The target is a DNA-binding transcriptional MerR regulator from Actinomycetes.

Target sequence: MPDVEDRLSIGDVAARTGLSVHTLRFYEREGILANPIERTVGGRRYYSSHDVAWLNLCLVLRGSGMPLPTIRRYTELARQGDGTEAERLALLREHEQSVLEQIRSLNQSLDLIRHKVAIYEDYLEGSVPLTD

Starting nanobody, numbered sequentially along the chain: QVQLQESGGGLVQAGGSLRLSCAASGRDFYILQMGWYRQAPGKERELVATIFIFGHANYADSVRGRFTIARDNAKNTVYLQMNSLNPEDTAVYYCNAIAIQSSKTTAYEYWGQGTQVTVSS

Computed backbone of the complex, before any changes:
């Protein structure tokens, strides 16, 4: 199998993640994506498969509502490595509670939506008028 | 560790369809992204499609509208539905995954062995 994991262009990363180059540069400025300037071979930016994998994890965290400053802090702790596991766990547990609350809120909304759906289904079948 | 097995390749006439499958197996892993790449003889490997764990998909321009990638997270399986095939689609198709192993704090990239797709005119 060809191994290309060490020499990905920013365009390759964009294609693999579905993110725009603009978004990738934003993540570099925010400290979430490693800054490749220290790897300027011929003036080009290169990324590794590890960068793509880390971005995929961050996209999961972001998509579930983790605030960007929290993702930045989590990234800083992960880069420090050994000895930061408890702090990383604390950030993840706080986010876990946030996600659980979102689920609870969405379930309440779903109950209302199902009620409304049933009303319109009955109306469209000609069984019940919406008013009067 | 994580092993990827492609299936569904073969010979098909132009205008036809094929469905590729790729199953990930192994112990204690969590897949963040899966995808398909292809390599035609004498050409570099190119991205075909990727799909993120939440279902967001990305396609190469050359296959957009003809190919559909889908993922069954419960089975750790990705599918590539290929419609309106033409001879230019002839290639070895490789499954790709980015996954976290339970014993690691970072994710790794994994590749399948490839499956041949041949489109005859």
């Amino acid at each position: 199998m060809p191994d290309v994991e060490d020499r990905l262009s920013i365009g390759d990363v964009a294609a693999r993640t579905g993110l725009s180059v603009h978004t990738l540069r934003f993540y570099e400025r925010e400290g979430i994506l490693a800054n490749p300037i220290e790897r300027t071979v011929g003036g080009r930016r290169y990324y590794s498969s590890h960068d793509v994998a880390w971005l995929n994890l961050c996209l999961v965290l972001r998509g579930s509502g983790m605030p960007l400053p929290t993702i930045r802090r989590y990234t800083e702790l992960a880069r420090q490595g050994d000895g930061t596991e408890a702090e990383r766990l604390a950030l993840l547990r706080e986010h876990e509670q946030s996600v659980l609350e979102q689920i609870r809120s969405l379930n309440q909304s779903l109950d209302l939506i199902r009620h409304k759906v049933a009303i319109y289904e009955d109306y469209l079948e000609g069984s019940v008028p919406l008013t009067d | 560790q994580v092993q990827l097995q492609e299936s569904g390749g073969g010979l098909v006439q132009a205008g036809g369809s094929l469905r590729l499958s790729c199953a990930a197996s192994g112990r204690d892993f969590y897949i963040l992204q899966m995808g398909w790449y292809r390599q035609a003889p004498g050409k570099e490997r190119e991205l075909v499609a990727t799909i993120f764990i939440f279902g967001h998909a990305n396609y190469a321009d050359s296959v957009r509208g003809r190919f559909t990638i889908a993922r069954d997270n419960a089975k750790n399986t990705v599918y590539l539905q290929m419609n309106s095939l033409n001879p230019e689609d002839t290639a070895v198709y490789y499954c790709n995954a980015i996954a976290i192993q339970s014993s690691k704090t970072t994710a790794y990239e994994y590749w399948g062995q490839g499956t041949q797709v041949t489109v005859s005119s």

Every structure and binding outcome here is a computed prediction rather than a measurement.

Q: The binder's Asn58, in CDR2, hydrogen-bonds to the target's Ala15 backbone and rests against Gly18. In CDR3, Ile98 meets target Ala53 and Asn56, while Tyr108 grazes His50 and Ala53. Do Asn58Leu, Ile98Gly and Tyr108Pro improve predicted binding?

A: No, they are a large regression, with no reliable pose. Leucine cannot make the side-chain hydrogen bond, glycine removes packing, and proline constrains the backbone. Any of these could contribute.

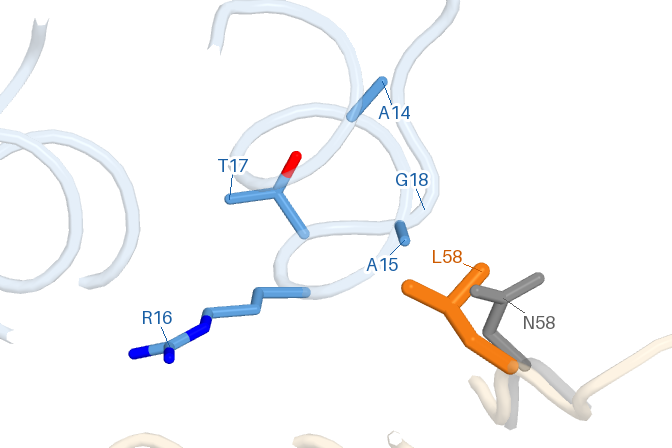
Asn58Leu is overlaid on the earlier pose near target Ala15 and Gly18, with the old side chain gray, the new one orange and target residues blue. The close-ups each come from a single predicted structure, whose polar contacts are dashed; some don't hold up in repeat predictions, and the text doesn't count them.

Q: In the binder's CDR2, Phe52 lies against target Asn56, Leu59 and Val60, Ile53 skims Val60, and Phe54 covers Val60 and Gly63. Binder Ile98 meets target Ala53 and Asn56. True or false: Phe52Tyr, Ile53Leu, Phe54Ala and Ile98Val would boost predicted affinity.

A: False; it drops sharply, and the binder's placement becomes uncertain. Trimming positions 54 and 98 may remove useful hydrophobic contact, though the four mutations cannot be separated.

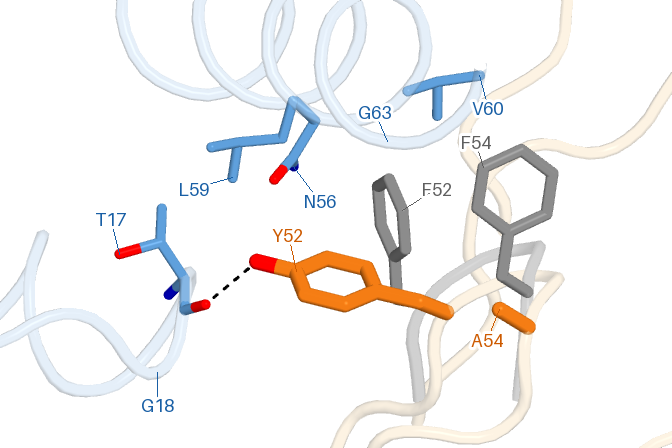
Phe52Tyr and Phe54Ala are shown beside target Asn56, Leu59, Val60 and Gly63.

Q: Binder Phe54 touches target Val60 and Gly63, while binder Ile98 and, more faintly, Tyr108 both reach target Ala53. What do Phe54Leu, Ile98Tyr and Tyr108Met do to the modelled strength of the complex?

A: They weaken it greatly, leaving no dependable contacts to inspect. Perhaps tyrosine is too bulky at 98, or leucine covers the target's helix less well than a phenyl ring.

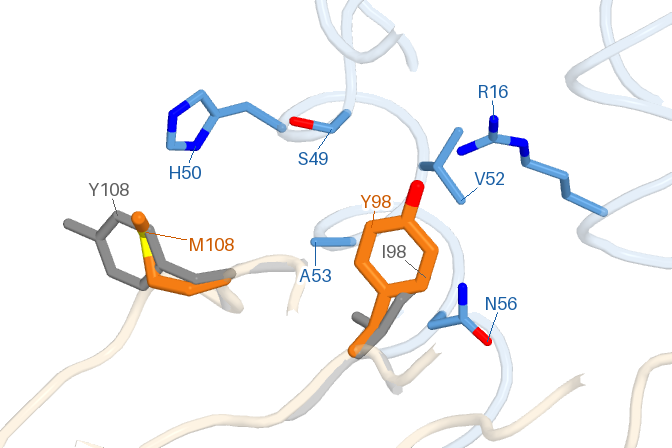
Ile98Tyr and Tyr108Met are overlaid on the earlier pose near target His50, Ala53 and Asn56.

Q: Binder Asn58 bonds to target Ala15. In CDR3, Thr105 brushes target Trp54 and Arg88, Thr106 brushes His50, and Ala107 sits on Ala53. Do Asn58Ile, Thr105Val, Thr106Tyr and Ala107Gly confer improved recognition?

A: No, predicted recognition is far worse, and no clear pose emerges. A lost hydrogen bond or a loop loosened by glycine could be responsible.

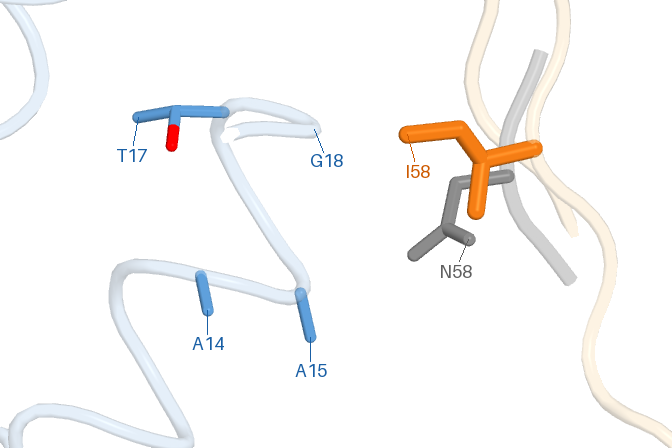
Asn58Ile is shown near target Ala14, Ala15, Thr17 and Gly18.

Q: Is Asn58Tyr alone bad news for binding? It replaces the binder amide that bonds to the target's Ala15 backbone beside Gly18.

A: Yes, the prediction is very bad news, with no trustworthy pose. This round isolates position 58. A small polar group probably suits this spot, where a target helix gives way to a loop, better than a large ring.

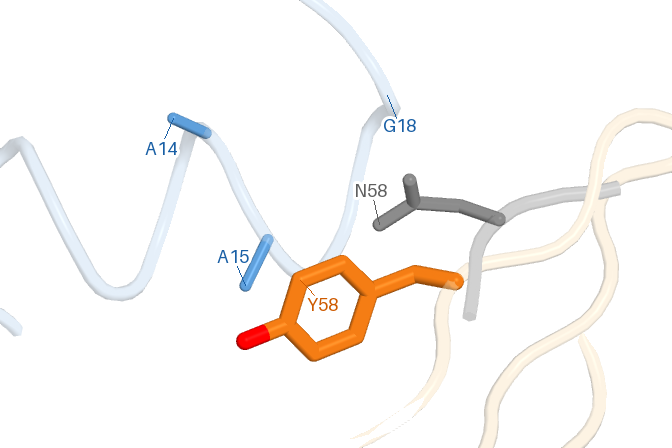
Asn58Tyr is shown near target Ala14, Ala15 and Gly18.

Q: Asn58Phe changes the same contact with target Ala15 and Gly18. Does it make a worse binder than the baseline, which is still the starting design?

A: Yes, it is predicted to bind far worse and cannot be placed with confidence. The ring fares badly with or without a hydroxyl, which points to excess bulk, the missing amide or both.

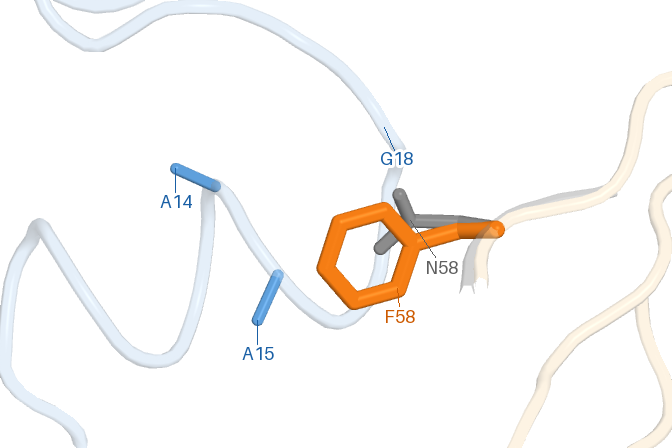
Asn58Phe is overlaid on the earlier pose near target Ala14, Ala15 and Gly18.

Q: Binder Phe52 covers target Asn56, Leu59 and Val60. In CDR3, Thr105 and Tyr108 make glancing contacts, and Glu109 forms a salt bridge with target Arg16. Do Phe52Tyr, Thr105Ile, Tyr108Met and Glu109Asn improve predicted binding?

A: No, this is a large regression. Asparagine removes the charge facing Arg16, but with four mutations and no credible pose, the cause stays open.

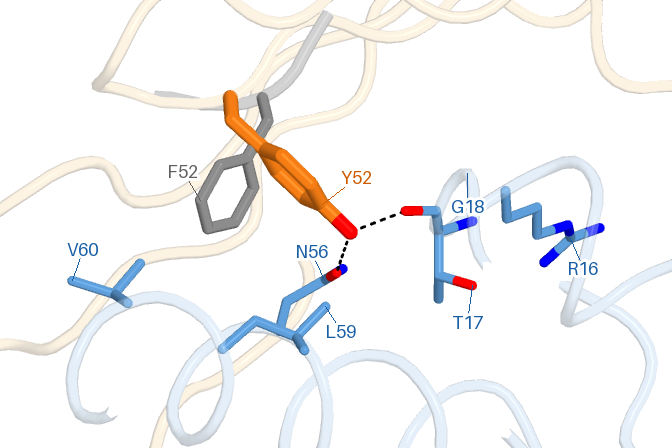
Phe52Tyr is shown with target residues including Asn56, Leu59 and Val60.

Q: The binder's Gln33, in CDR1, hydrogen-bonds to both the target's Arg16 backbone and its Asn56. True or false: Gln33Tyr would boost predicted affinity.

A: False; it falls steeply, and the binding geometry is unresolved. Glutamine fits between two helical stretches of the target, where a rigid aromatic ring may be too large.

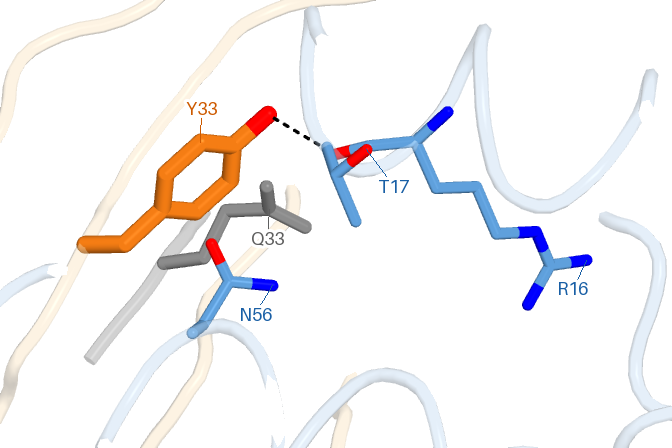
Gln33Tyr is shown beside target Arg16, Thr17 and Asn56.

Q: Binder Leu32, in CDR1, nestles against target Asn56, Leu57 and Val60. Binder Phe52 and Ile98 also touch Asn56, and Asn58 bonds to target Ala15. What do Leu32Ile, Phe52His, Asn58Leu and Ile98Phe do to the complex?

A: They are predicted to weaken it, and no convincing pose results. Losing the amide at 58 is one suspect, although crowding at 98 could matter too.

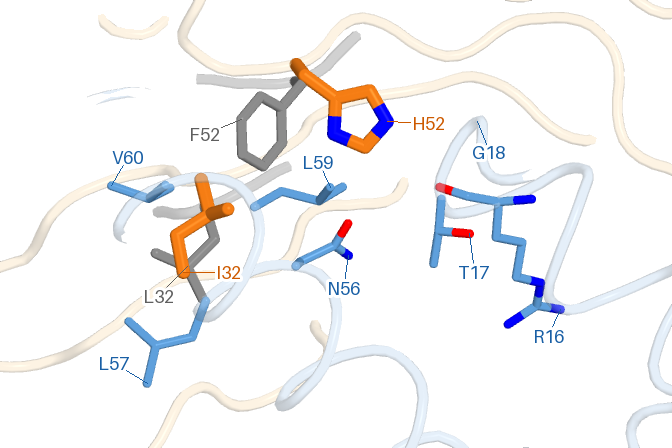
Phe52His and Leu32Ile are shown near target Asn56, Leu57, Leu59 and Val60.

Q: Binder Leu32, Phe54 and Ile98 line the target's helical surface from Ala53 to Gly63. Do Leu32Ile, Phe54Leu and Ile98Tyr improve recognition?

A: No, predicted recognition worsens greatly, without a settled pose. Phe54Leu and Ile98Tyr have now fared badly together twice, suggesting that at least one fits this surface poorly.

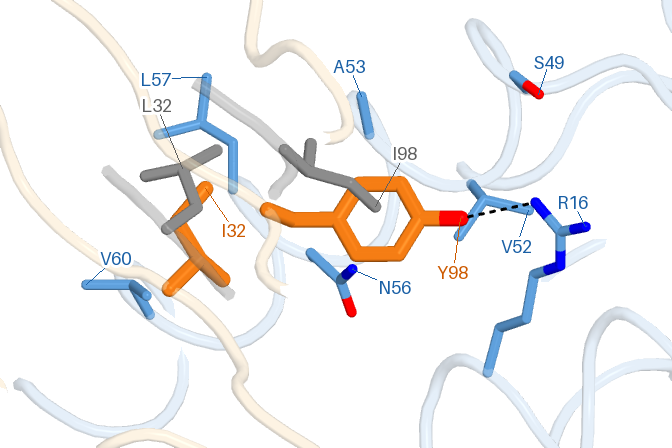
Leu32Ile and Ile98Tyr are shown near target Ala53, Asn56, Leu57 and Val60.

Q: The binder's Ala107 rests on target Ala53. Is Ala107Pro bad news for binding?

A: No, it is predicted to be good news, and Pro107 joins the baseline. The proline makes no consistent target contact here, so contacts do not explain the gain. Its ring restricts the backbone and may hold CDR3 in a useful shape.

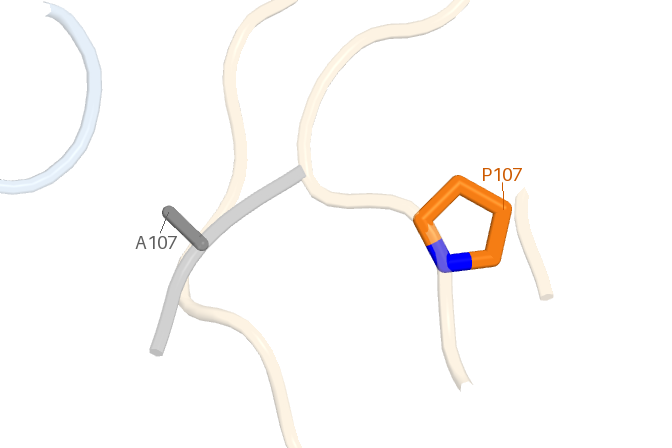
Ala107Pro is shown with the old binder overlaid on the new pose and no target residue near enough to draw.

Q: Binder Phe52 still meets target Asn56, Leu59 and Val60, Tyr108 grazes target Ala53, and Glu109 pairs with target Arg16. Do Phe52Val, Tyr108Lys and Glu109Gln make a worse binder than the new baseline?

A: Yes, modelled binding is far worse, with no reliable placement. Adding lysine while neutralizing glutamate makes this stretch more positive, which might be unwelcome near an arginine.

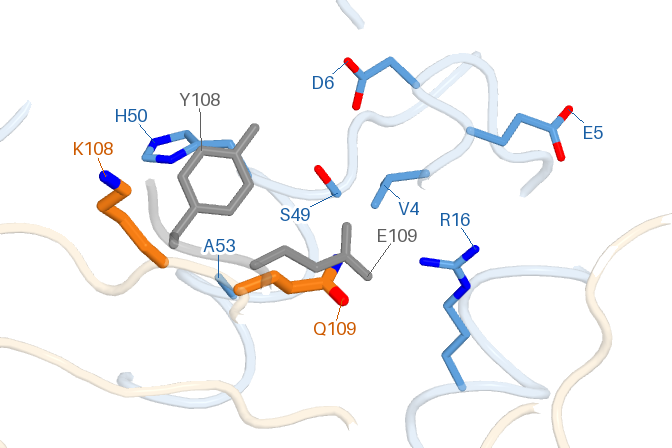
Glu109Gln and Tyr108Lys are shown near target Arg16, Ser49, His50 and Ala53.

Q: Binder Phe52 lies on target Asn56, Leu59 and Val60, Thr105 now has no lasting contact, and Tyr108 skims target Ala53. Do Phe52Gly, Thr105Leu and Tyr108Val improve predicted binding?

A: Yes, and all three carry forward. Gly52 and Val108 make no regular contact, but Leu105 reaches target Glu85 and binder Ile53 settles onto target Val60. Binder Gln33 loses its bond to the target's Arg16 backbone. Removing the ring may let CDR2 reseat, or leucine's longer reach may help; neither is tested alone.

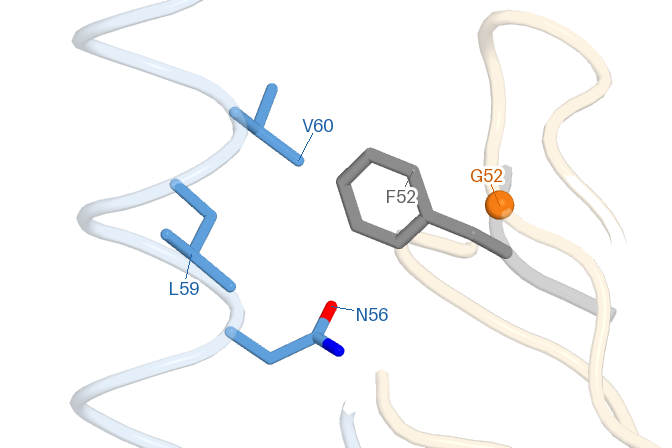
Phe52Gly is shown beside target Asn56, Leu59 and Val60.

Q: Binder Leu32 touches target Leu57 and Val60, Asn58 bonds to target Ala15, and Leu105 leans on target Glu85. True or false: Leu32Tyr, Asn58Ile and Leu105Phe would boost predicted affinity.

A: False; it goes far down, and the pose is uncertain. The two new rings may crowd the interface, and the amide at 58 is lost again.

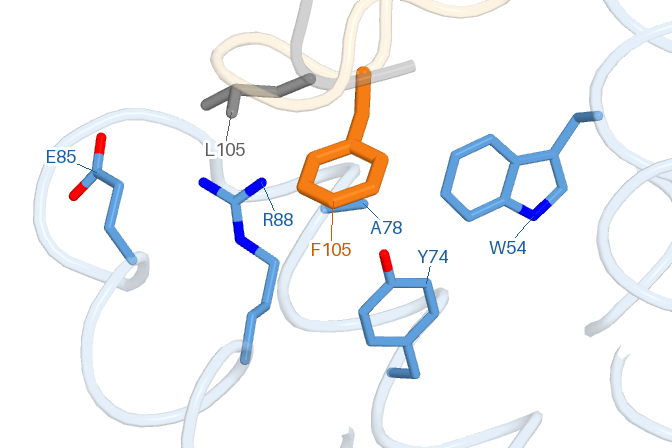
Leu105Phe is shown with target residues including Trp54, Glu85 and Arg88.

Q: Binder Gln33 rests on target Asn56, and Thr106 on target Trp54. His56 and Ala57, in the binder's CDR2, have no stable target contact. What do Gln33Asn, His56Glu, Ala57Thr and Thr106Asp do to the complex?

A: They are predicted to strengthen it, and all four enter the baseline. Asp106 hydrogen-bonds to target His50 and lies against both His50 and Trp54. Asn33 only grazes target Asn56, Glu56 and Thr57 remain unengaged, and binder Arg45 loses a bond to the target's Asp3 backbone. A carboxylate is a good partner for histidine, making Asp106 a plausible but unproven contributor.

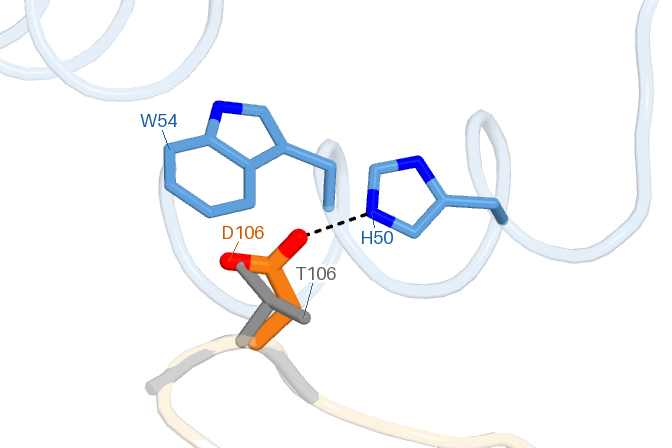
Thr106Asp is shown beside target His50 and Trp54.

Q: Binder Leu32 meets target Leu57 and Val60, and Ile53 shares Val60. Binder Glu109 pairs with target Arg16 and hydrogen-bonds to Ser49. Do Leu32Ile, Ile53Asn and Glu109Val improve recognition?

A: No; predicted recognition is about the same, so the baseline stays. Ile32 touches target Asn56 and Leu57, Asn53 keeps the Val60 contact, and Val109 rests on Ser49. The salt bridge is gone, so it may be dispensable here or offset by the other changes.

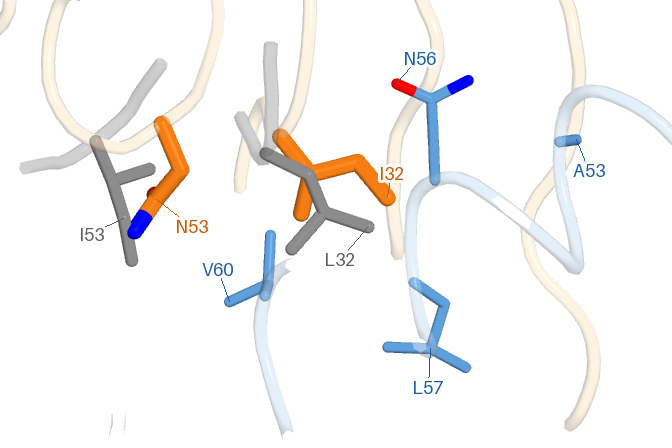
Leu32Ile and Ile53Asn are shown near target Ala53, Asn56, Leu57 and Val60.

Q: Binder Leu32, Ile53 and Phe54 all contact target Val60, with Leu32 also reaching Leu57, and Phe54 reaching Gly63 and Ser64. Do Leu32Phe, Ile53Ala and Phe54Leu make a worse binder than the baseline?

A: Yes, it is expected to bind far worse. Phe32 keeps leucine's partners, but Ala53 and Leu54 on the binder no longer hold the target. The smaller side chains probably leave the patch around Val60 poorly covered.

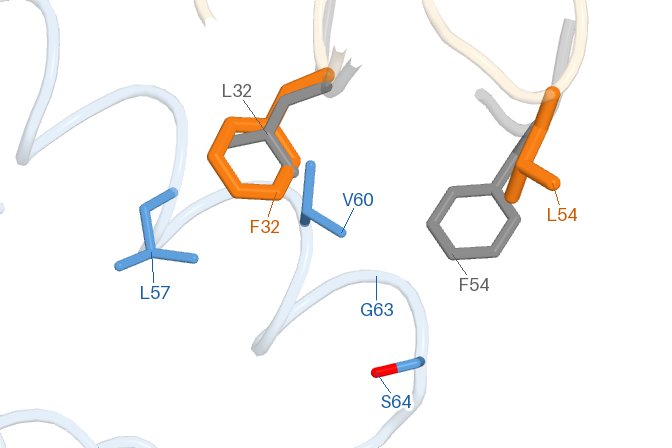
Leu32Phe and Phe54Leu are shown near target Leu57, Val60, Gly63 and Ser64.

Q: Gln101, in the binder's CDR3, has no persistent target contact. Is the binder any worse after Gln101Thr?

A: No, predicted binding is about level, and the mutation is not kept. Thr101 is equally unengaged, which likely explains why this polar swap matters little.

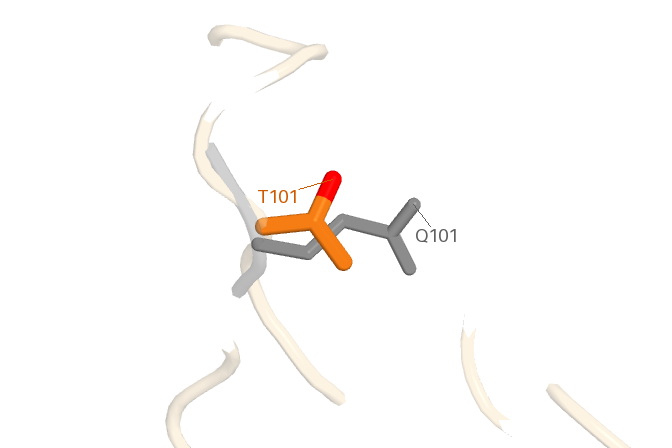
Gln101Thr is shown with no target residue near enough to draw.

The best design carries Gln33Asn, Phe52Gly, His56Glu, Ala57Thr, Thr105Leu, Thr106Asp, Ala107Pro and Tyr108Val. It is predicted to bind far better than the start, with moderate confidence in its interface.

Final sequence: QVQLQESGGGLVQAGGSLRLSCAASGRDFYILNMGWYRQAPGKERELVATIGIFGETNYADSVRGRFTIARDNAKNTVYLQMNSLNPEDTAVYYCNAIAIQSSKLDPVEYWGQGTQVTVSS

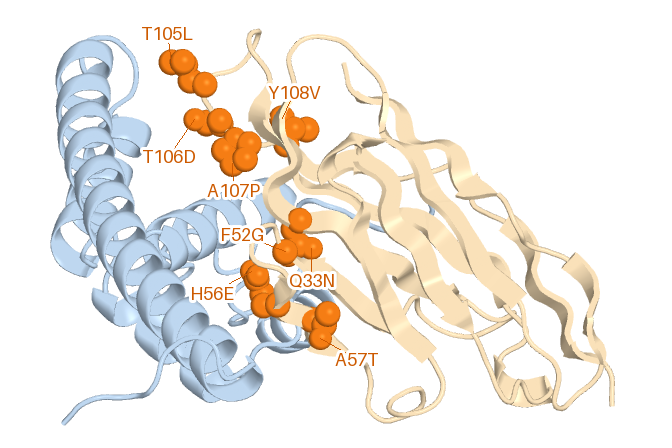
The final complex has the target in pale blue, the binder in pale orange and the changed side chains as orange spheres.

So what does this target want? The predictions favor hydrophobic cover along its helical surface from Ala53 to Ser64. Binder Leu32, Ile53 and Phe54 gather around target Val60, while Ile98 covers target Ala53 and Asn56. Proline at binder position 107 is the only mutation shown to help by itself, and in the final model it lies against target Ala53, Trp54 and Leu57. Bulk is not needed everywhere, since glycine serves at binder position 52.

The favored design also supplies polar partners. Binder Asp106 bonds to target His50, framework Tyr37 to the target's Arg16 backbone, and Glu109 to target Arg16 and Ser49, although one combination gives up that glutamate at no clear cost.

The predictions argue most directly against tyrosine at binder position 33 and tyrosine or phenylalanine at 58. Amides are the safer choice at both, even though neither is among the final model's main contacts. With less certainty, because those mutations come in groups, they also discourage shrinking Phe54, replacing Ile98 or making binder positions 108 and 109 more positive.